# Reading the surface of RelE with a minibinder

A histidine, able both to form hydrogen bonds and to lend its ring to packing, sits on a helix of our target, the addiction module toxin RelE from the Parcubacteria group. The sequence used may be one domain of that protein.

Target: MNMLNVVYYVRSADGISPIKEDLEKIKKDSIKAKIKAAIAHVAERNGRASYVISKNIRGFHFSEIRIKFPRNLYRVLYFIWRDRKLILLHMFVKQEGEETPVKELSAAEKRYADFISHANSY

Starting minibinder, 89 residues: MKYKRIFKRAYKELKKEDPAAAEYLKEKYPDYVNGDADEEDPEDIFYDAVFYFDMSGGAEGIEEDFDDEEDALVALLANAIAYIRRKNA

This is the structural model for those sequences.
């Protein structure tokens, strides 16, 4: 079996996972379900799916899972870690036609650095 | 324009390889095959078809055959349409 273990990033300071909280706050169950299905699919495919679902982000240590709805694109930022882990870092939504906010990539980079600071606890 | 071009290219490929799927694509999305611009965003249509196909496991390995991203997207769409037609037949 080649499925990666999906693991949520948690803050070193308090052990809370901001991406898990963001996912749980999504009110519409169909949106939440499609996002979770895409994550599971990427995990089943050893961190790779078609360009439609997942892409590397140039210049960063993480990749994105893309979950598109008619007016919104949910982006889940993740990376593959040792011991068959798929680490979920950050999620954000942008409306169609908007550029990727630099602040969202910057937030994910800070979470990646925080993850590295306490990676043994995962 | 990019995704309209991808639809037209996928249609040309399907006419050679799977004429029934080509006819299905033309029947369902004629504006994208013929270049008419009055329908939903072709990127959304592309995404839905390929997402459905990828989730089935059918997309595995297709992108690896291509160096060029657009070539890979054309192949993904063509195979997705063929898959969807078979499921709906």
């Amino acid at each position: 079996m080649n499925m990666l273990n999906v693991v949520y990033y948690v803050r070193s300071a308090d052990g809370i996972s901001p991406i898990k909280e963001d996912l749980e706050k999504i009110k519409k169950d169909s949106i939440k379900a499609k996002i979770k299905a895409a994550i599971a699919h990427v995990a089943e495919r050893n961190g790779r799916a078609s360009y439609v679902i997942s892409k590397n982000i140039r210049g960063f240590h993480f990749s994105e899972i893309r979950i598109k709805f008619p007016r919104n694109l949910y982006r889940v930022l993740y990376f593959i870690w040792r011991d068959r882990k798929l680490i979920l870092l950050h999620m954000f939504v942008k409306q169609e036609g908007e550029e990727t906010p630099v602040k969202e990539l910057s937030a994910a980079e800070k979470r990646y650095a925080d993850f590295i600071s306490h990676a043994n606890s995962y | 324009m990019k995704y309209k071009r991808i639809f037209k290219r996928a249609y040309k490929e399907l006419k050679k390889e799977d004429p029934a799927a080509a006819e299905y694509l033309k029947e369902k999305y004629p504006d994208y095959v013929n270049g008419d611009a009055d329908e939903e965003d072709p990127e959304d249509i592309f995404y839905d078809a390929v997402f459905y196909f990828d989730m089935s496991g059918g997309a595995e390995g297709i992108e690896e055959d291509f160096d060029d991203e657009e070539d890979a997207l054309v192949a993904l769409l063509a195979n997705a349409i063929a898959y969807i037609r078979r499921k709906n037949a």

That histidine is the target's H41. Nearby lie a loop carrying S50, Y51, V52 and I53, and a strand carrying R66, I67 and K68. The binder meets them mainly through its helix 4, with help from helices 5 and 6.

Every structure and binding effect here is computed, not measured. Mutations are always in the binder, and each mutant is compared with the template, the best design so far.

## 1. Y47->W, D54->L, E63->G

Problem: True or false: this mutant is predicted to bind less tightly than the template.

Solution: True, and it has no reliable pose. In the template, binder Y47 hydrogen-bonds to the target's strand backbone, D54 to target H41 and S50, and E63 to the backbone of target Y51. Leucine and glycine have no polar side chain to offer, and tryptophan is bulkier than tyrosine, so any of the three could be responsible.

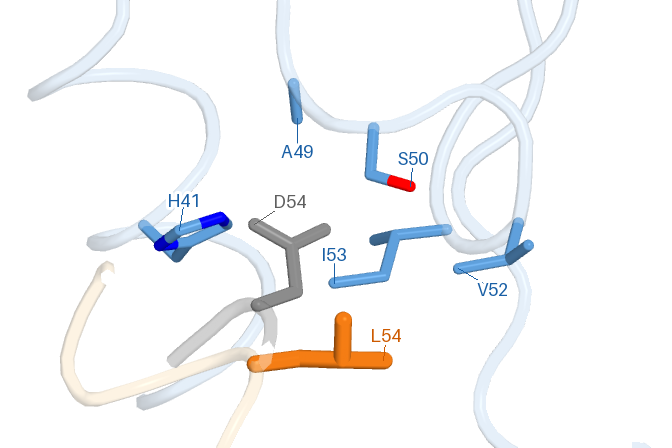
D54->L beside target H41, S50 and I53, with the old side chain gray, the new one orange and target residues blue. Only one of the repeated predictions is pictured each time, with dashes for its possible hydrogen bonds; some don't hold up in repeat predictions, and the text doesn't count them.

## 2. E43->K, D54->L, E69->A

Problem: Could these mutations give a tighter predicted hold on the target?

Solution: No, a looser one, with placement uncertain. Lysine at 43 would remove a like-charge pairing with target E96 but create one with target K68. Alanine cannot keep binder E69's salt bridge to target K55, and leucine again removes D54's polar group.

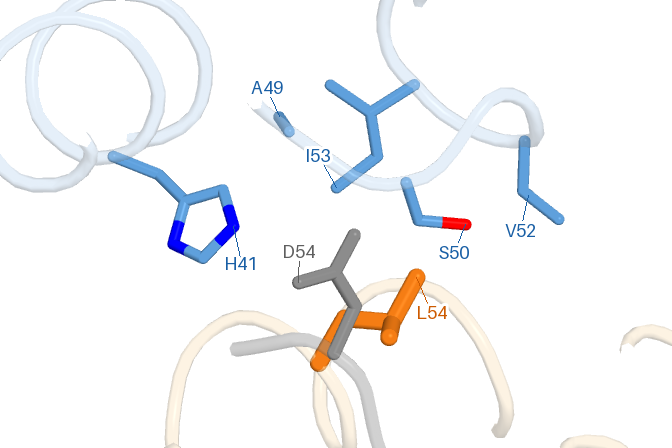
D54->L near target H41, S50 and V52.

## 3. Y47->R, F51->E, E63->D

Problem: Is this mutant expected to be a poorer binder than the template?

Solution: Yes, poorer, and it does not dock convincingly. Binder Y47 lies against target V52, I67 and K68, and F51 against target K34, A38 and I53. Charged groups probably suit these largely nonpolar contacts badly, though the shorter side chain at 63 may also contribute.

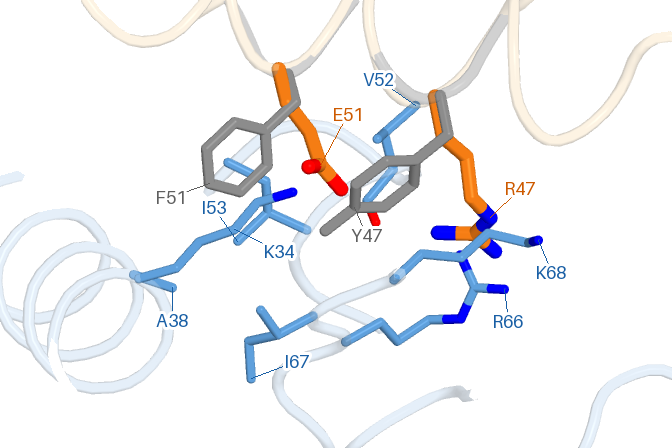
Y47->R and F51->E, laid onto the template's pose, near target K34, V52, I53 and K68.

## 4. D54->E, E69->I, A72->E

Problem: True or false: modelled binding weakens with these mutations.

Solution: True, and the arrangement is unresolved. Glutamate keeps binder D54's charge but adds a carbon, which may misalign its hydrogen bonds. Isoleucine at 69 forfeits the bridge to target K55, while 72 gains a charge at the edge of target Y51.

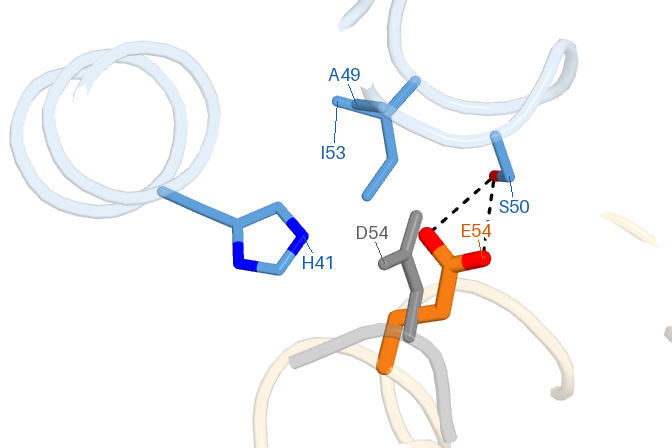
D54->E beside target H41, S50 and I53.

## 5. D41->P

Problem: Could this mutation tighten the computed grip?

Solution: No, it loosens, and no dependable pose emerges. Binder D41 sits near the similarly charged target E96, so removing the acid looks helpful. But proline lacks a backbone NH and restricts the chain, which may disturb helix 4.

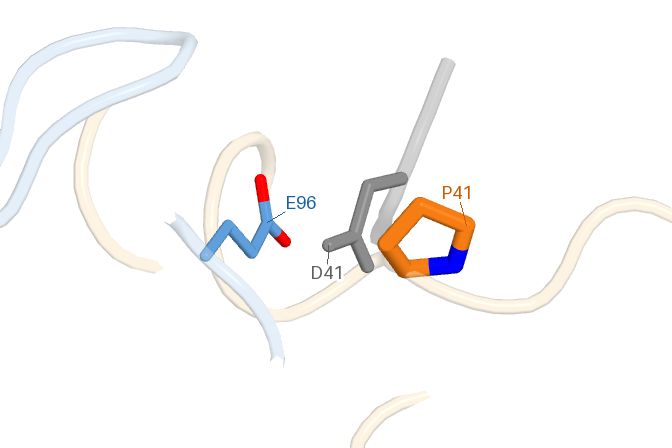
D41->P, laid onto the template's pose, with target E96.

## 6. E60->R

Problem: Is this mutant predicted to be a poorer binder?

Solution: No, it is a better one, and it becomes the template. Binder E60, on helix 5, only grazes target R45, whereas arginine packs against it despite their shared positive charge. Arginines can stack their flat ends, which may help, but the contacts do not fully explain the gain.

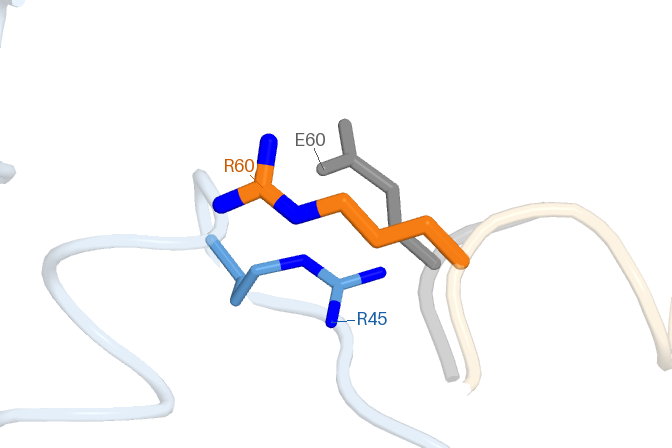
E60->R next to target R45.

## 7. D41->T, V50->I, A72->G

Problem: True or false: this mutant is expected to bind less tightly.

Solution: True, by a wide margin, with no trustworthy pose. Binder D41 has no steady contact in this template, while V50 rests on target V52 and A72 on target Y51. Isoleucine may crowd the first contact, and glycine may weaken both the second and helix 6.

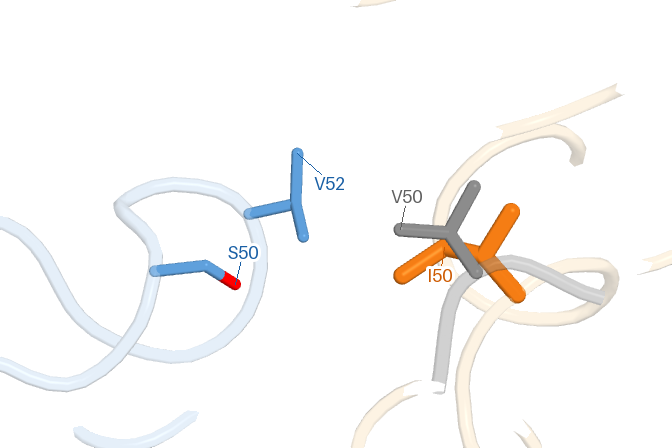
V50->I beside target S50 and V52.

## 8. F51->M, D54->G, R60->M

Problem: Could these mutations strengthen the modelled hold?

Solution: No, it is much looser, and the docking is uncertain. Binder D54 now forms a salt bridge with target R45 as well as bonding to H41 and S50, none of which a glycine side chain can do. The methionines replace F51's ring against target K34 and I53, and R60's flat end against target R45. The costs cannot be separated.

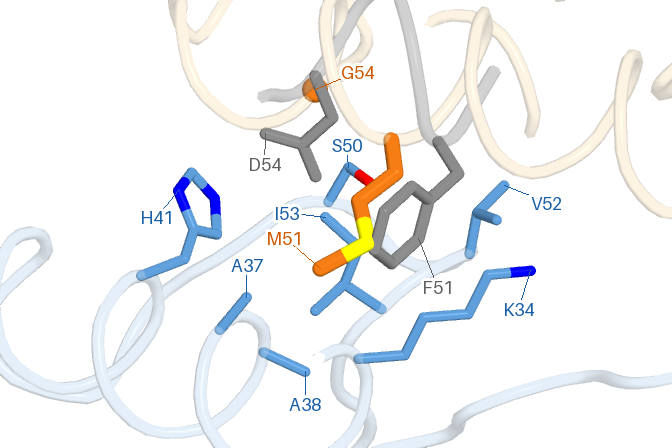
D54->G and F51->M near target K34, H41, S50 and I53.

## 9. Y47->V

Problem: Is this mutant a poorer binder in the prediction?

Solution: Yes, far poorer, and it cannot be placed reliably. Binder Y47 spans target V52, R66, I67 and K68 and hydrogen-bonds to the backbone of R66 and K68. Valine is short and has no hydroxyl. Since this mutation stands alone, we can infer that tyrosine's reach and polar tip probably matter here.

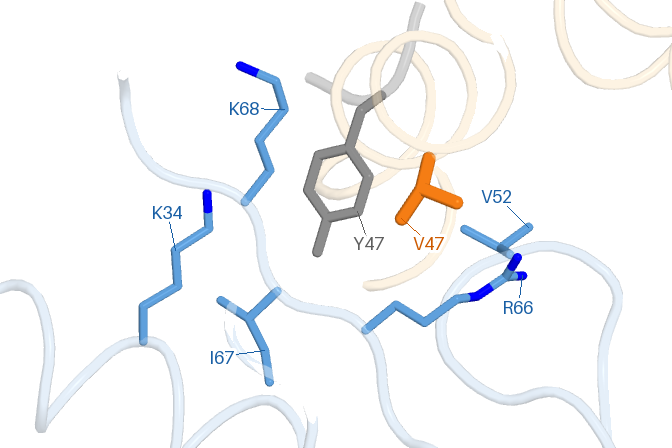
Y47->V facing target V52, R66, I67 and K68.

## 10. D44->E

Problem: True or false: this mutation lowers predicted affinity.

Solution: True, and the pose becomes doubtful. Binder D44 forms a salt bridge with target K68 while lying near the negative target E96. The charge is unchanged, so the extra length presumably fits less well among this template's side chains.

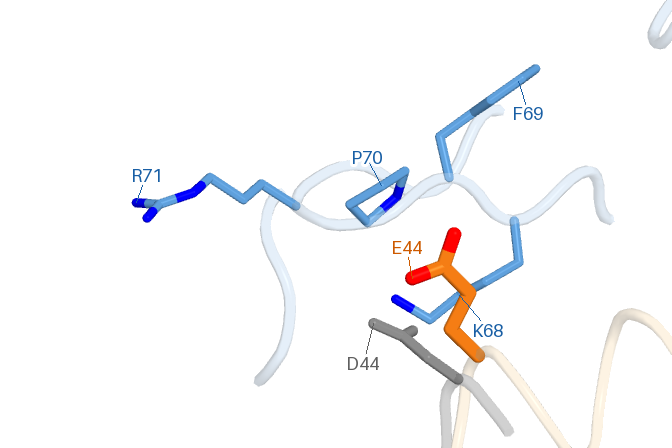
D44->E near target K68, F69, P70 and R71.

## 11. E43->G

Problem: Could this mutation give a firmer computed hold?

Solution: No, a weaker one, without a settled pose. Binder E43 leans on target K68. Glycine removes that side chain and makes the helix more flexible, and in this template nothing appears to compensate.

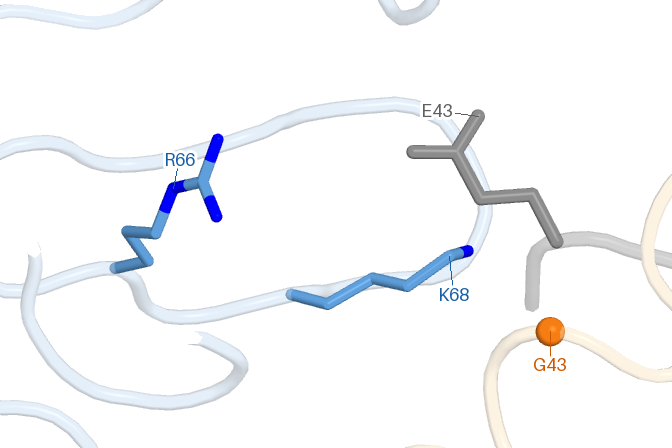
E43->G near target R66 and K68.

## 12. E43->G, D44->E, N79->Q

Problem: Is this mutant expected to bind more poorly than the template?

Solution: No, it binds better and is the new template. Binder G43 scarcely reaches target K68, while E44 packs against target K68, F69 and P70 and moves its salt bridge to target K34. Binder D48 also pairs with K34, Y47 packs against it, and F51 shifts from it to target A38. Y47's bond to the target K68 backbone and D54's bridge to target R45 are lost.

Two mutations that each hurt alone thus belong to a better mutant. Perhaps glycine makes room for the longer glutamate, but Q79, though without steady target contact, cannot be ruled out.

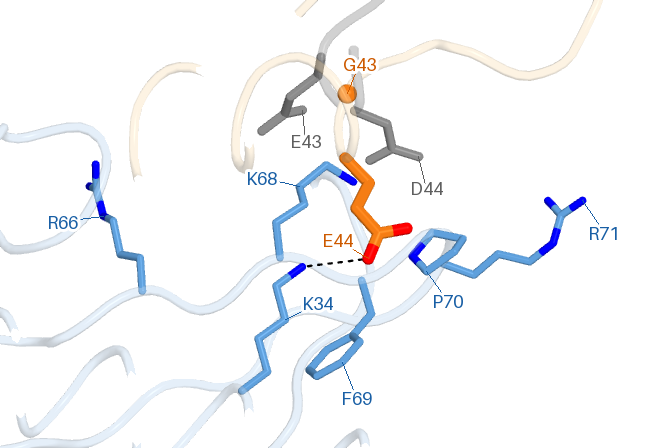
D44->E and E43->G near target K34, K68, F69 and P70.

## 13. N34->D, E40->Y, P42->A

Problem: True or false: this mutant binds less tightly in the model.

Solution: False; it binds far more tightly, and all three mutations enter the template. None of the old residues touches the target steadily, but binder Y40 now packs against target P70, R71 and E96, and binder Y3 gains contact with target K68. Aromatic rings pair well with proline and arginine, making Y40 a plausible contributor. Alanine may also steady helix 4, however, and no mutation is tested alone.

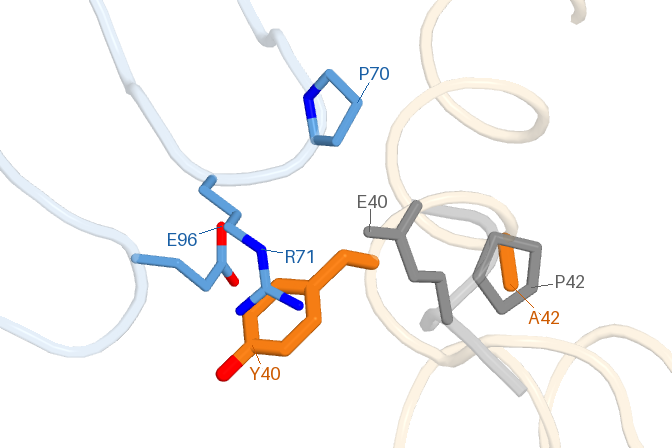
E40->Y and P42->A near target P70, R71 and E96, with the old binder laid onto the new pose.

## 14. Y40->D, D54->E, M55->L

Problem: Could these mutations tighten the predicted hold?

Solution: No, it is far looser. Of Y40's three partners, binder D40 keeps only target P70. Binder E54 hydrogen-bonds to target H41, S50 and R45, but loses D54's packing on H41 and I53 and its bond to the S50 backbone. Binder L55 gains packing on H41. Elsewhere, binder R60 leaves target R48, its partner in this template, and E63 loses a bond to target S50. The new contacts apparently fail to repay the lost ones.

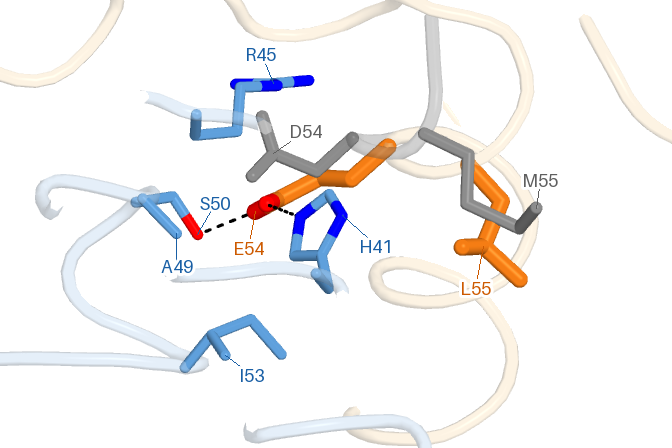
D54->E and M55->L near target H41, R45, S50 and I53.

## 15. Y40->F, F51->D, A72->V

Problem: Is this mutant computed to be a poorer binder?

Solution: Yes, much poorer, with no credible pose. Binder F51 now covers target A37, A38, H41 and I53, a mostly nonpolar patch where a small acid probably fits badly. Removing Y40's hydroxyl and enlarging A72 beside target Y51 look milder, though neither is cleared.

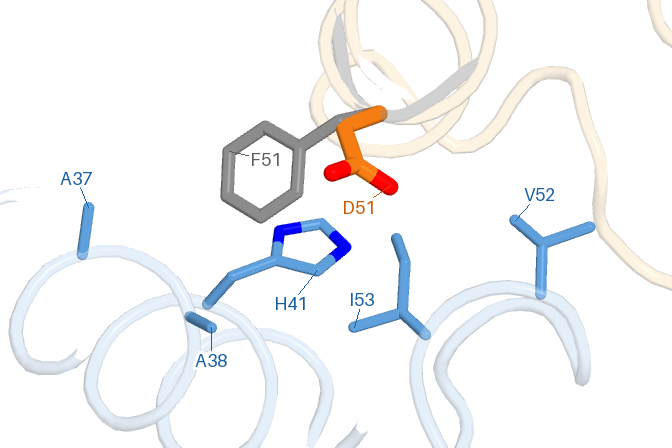
F51->D, laid onto the template's pose, facing target A37, A38, H41 and I53.

## 16. R60->I, E69->D, L76->I

Problem: True or false: these mutations weaken predicted binding.

Solution: True, greatly, and the position on the target is unclear. Binder R60 packs against target R48 and A49, which the shorter isoleucine may not reach. Binder E69 and L76 only brush the target's loop, but both replacements are less suited to a helix and could unsettle helix 6.

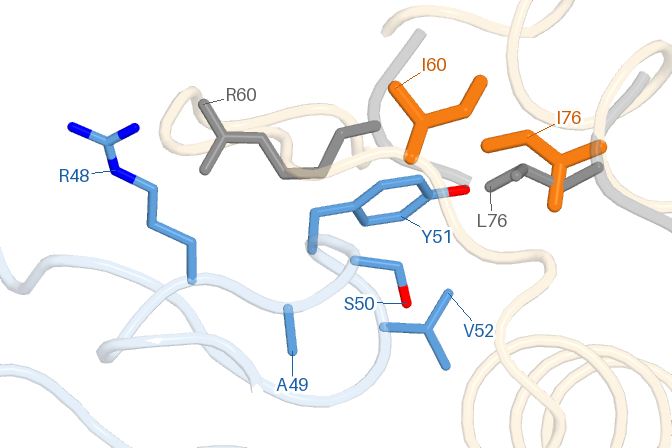
R60->I and L76->I along target R48, A49, S50, Y51 and V52.

## 17. F51->I, D54->W, E63->W

Problem: Could these mutations give a tighter modelled grip?

Solution: No, a far looser one, with no well-defined complex. Binder D54 and E63 hydrogen-bond to the backbone of target S50 and Y51, respectively. Tryptophans probably cannot reproduce those bonds and may crowd the loop, while isoleucine offers target A37, A38 and I53 less surface than F51 does.

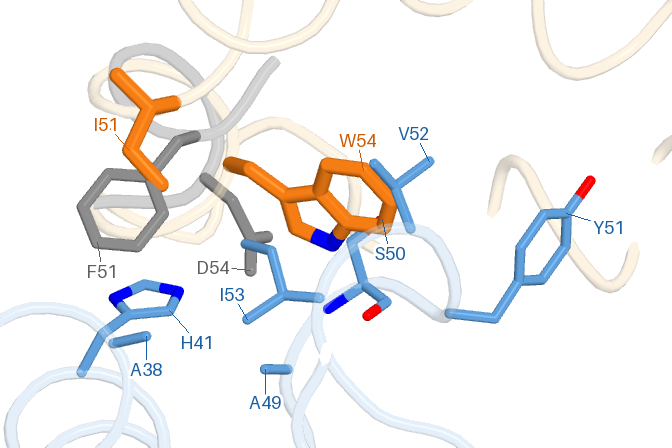
D54->W and F51->I, laid onto the template's pose, near target H41, S50, Y51 and I53.

## 18. E44->L, E69->K, L73->V

Problem: Is this mutant expected to be a poorer binder?

Solution: Yes, by a large margin, and its docking is unreliable. Leucine might keep binder E44's packing on target F69 and P70, but cannot form its salt bridge with target K34. Valine shortens binder L73 where it meets target Y51, and position 69 reverses charge nearby. Each could contribute.

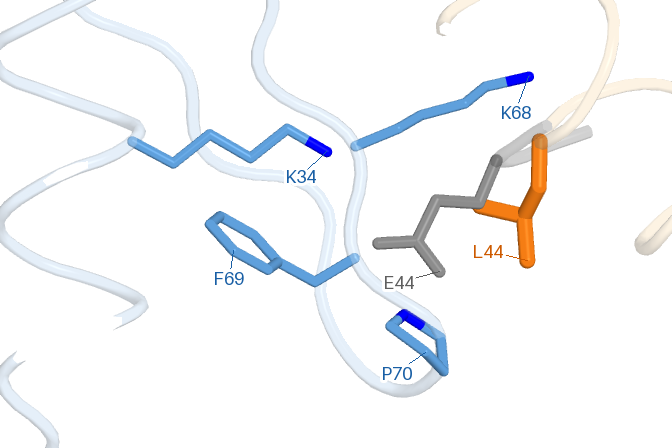
E44->L near target K34, F69 and P70.

## 19. G43->L, F46->L, R60->P

Problem: True or false: this mutant has lower predicted affinity than the template.

Solution: True, far lower, and the pose is indeterminate. Leucine at 43 adds bulk near target K68, and leucine at 46 removes a ring from target V52. Proline probably gives up binder R60's packing on target R48 and A49 and may distort helix 5.

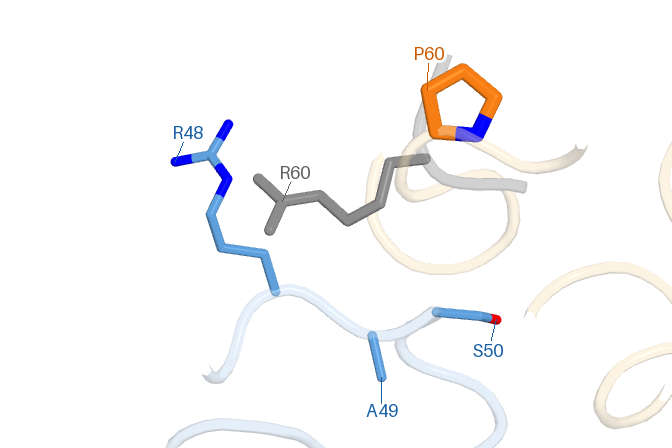
R60->P, laid onto the template's pose, near target R48, A49 and S50.

## What this target wants

The best design is mutant 13, which carries N34->D, E40->Y, P42->A, E43->G, D44->E, E60->R and N79->Q. It is predicted to bind far better than the starting design, and its interface is modelled with confidence.

Final sequence: MKYKRIFKRAYKELKKEDPAAAEYLKEKYPDYVDGDADEYDAGEIFYDAVFYFDMSGGARGIEEDFDDEEDALVALLAQAIAYIRRKNA

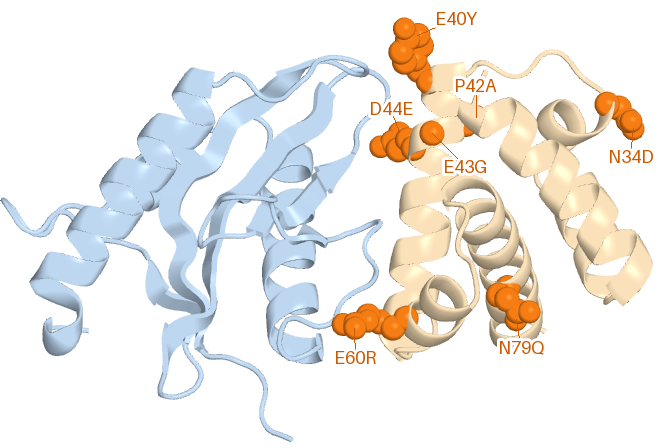
The whole final complex, with the target pale blue, the binder pale orange and side chains that differ from the start as orange spheres.

The predictions favor a nonpolar center on helix 4. Binder Y47 reaches from target V52 to the strand and bonds to the R66 backbone, F46 and V50 rest on target V52, and F51 covers target A37, A38, H41 and I53. Around this center, they favor a short acid at binder 54 for target H41 and S50, glutamate at 63 for the target's S50 and Y51, and acids at 44 and 48 for target K34. E44 is favored only in company with G43 and Q79.

At the edges, the modelled preference is for tyrosine at binder 40 against target P70 and R71, arginine at 60 against target R48 and A49, and leucine at 73 against target Y51. Single mutations support Y47 and R60 directly, while most other preferences rest on contacts and combined changes.

The predictions argue against shrinking binder Y47, putting a charge at 51, replacing D54 even with glutamate, and introducing proline at 41 or 60.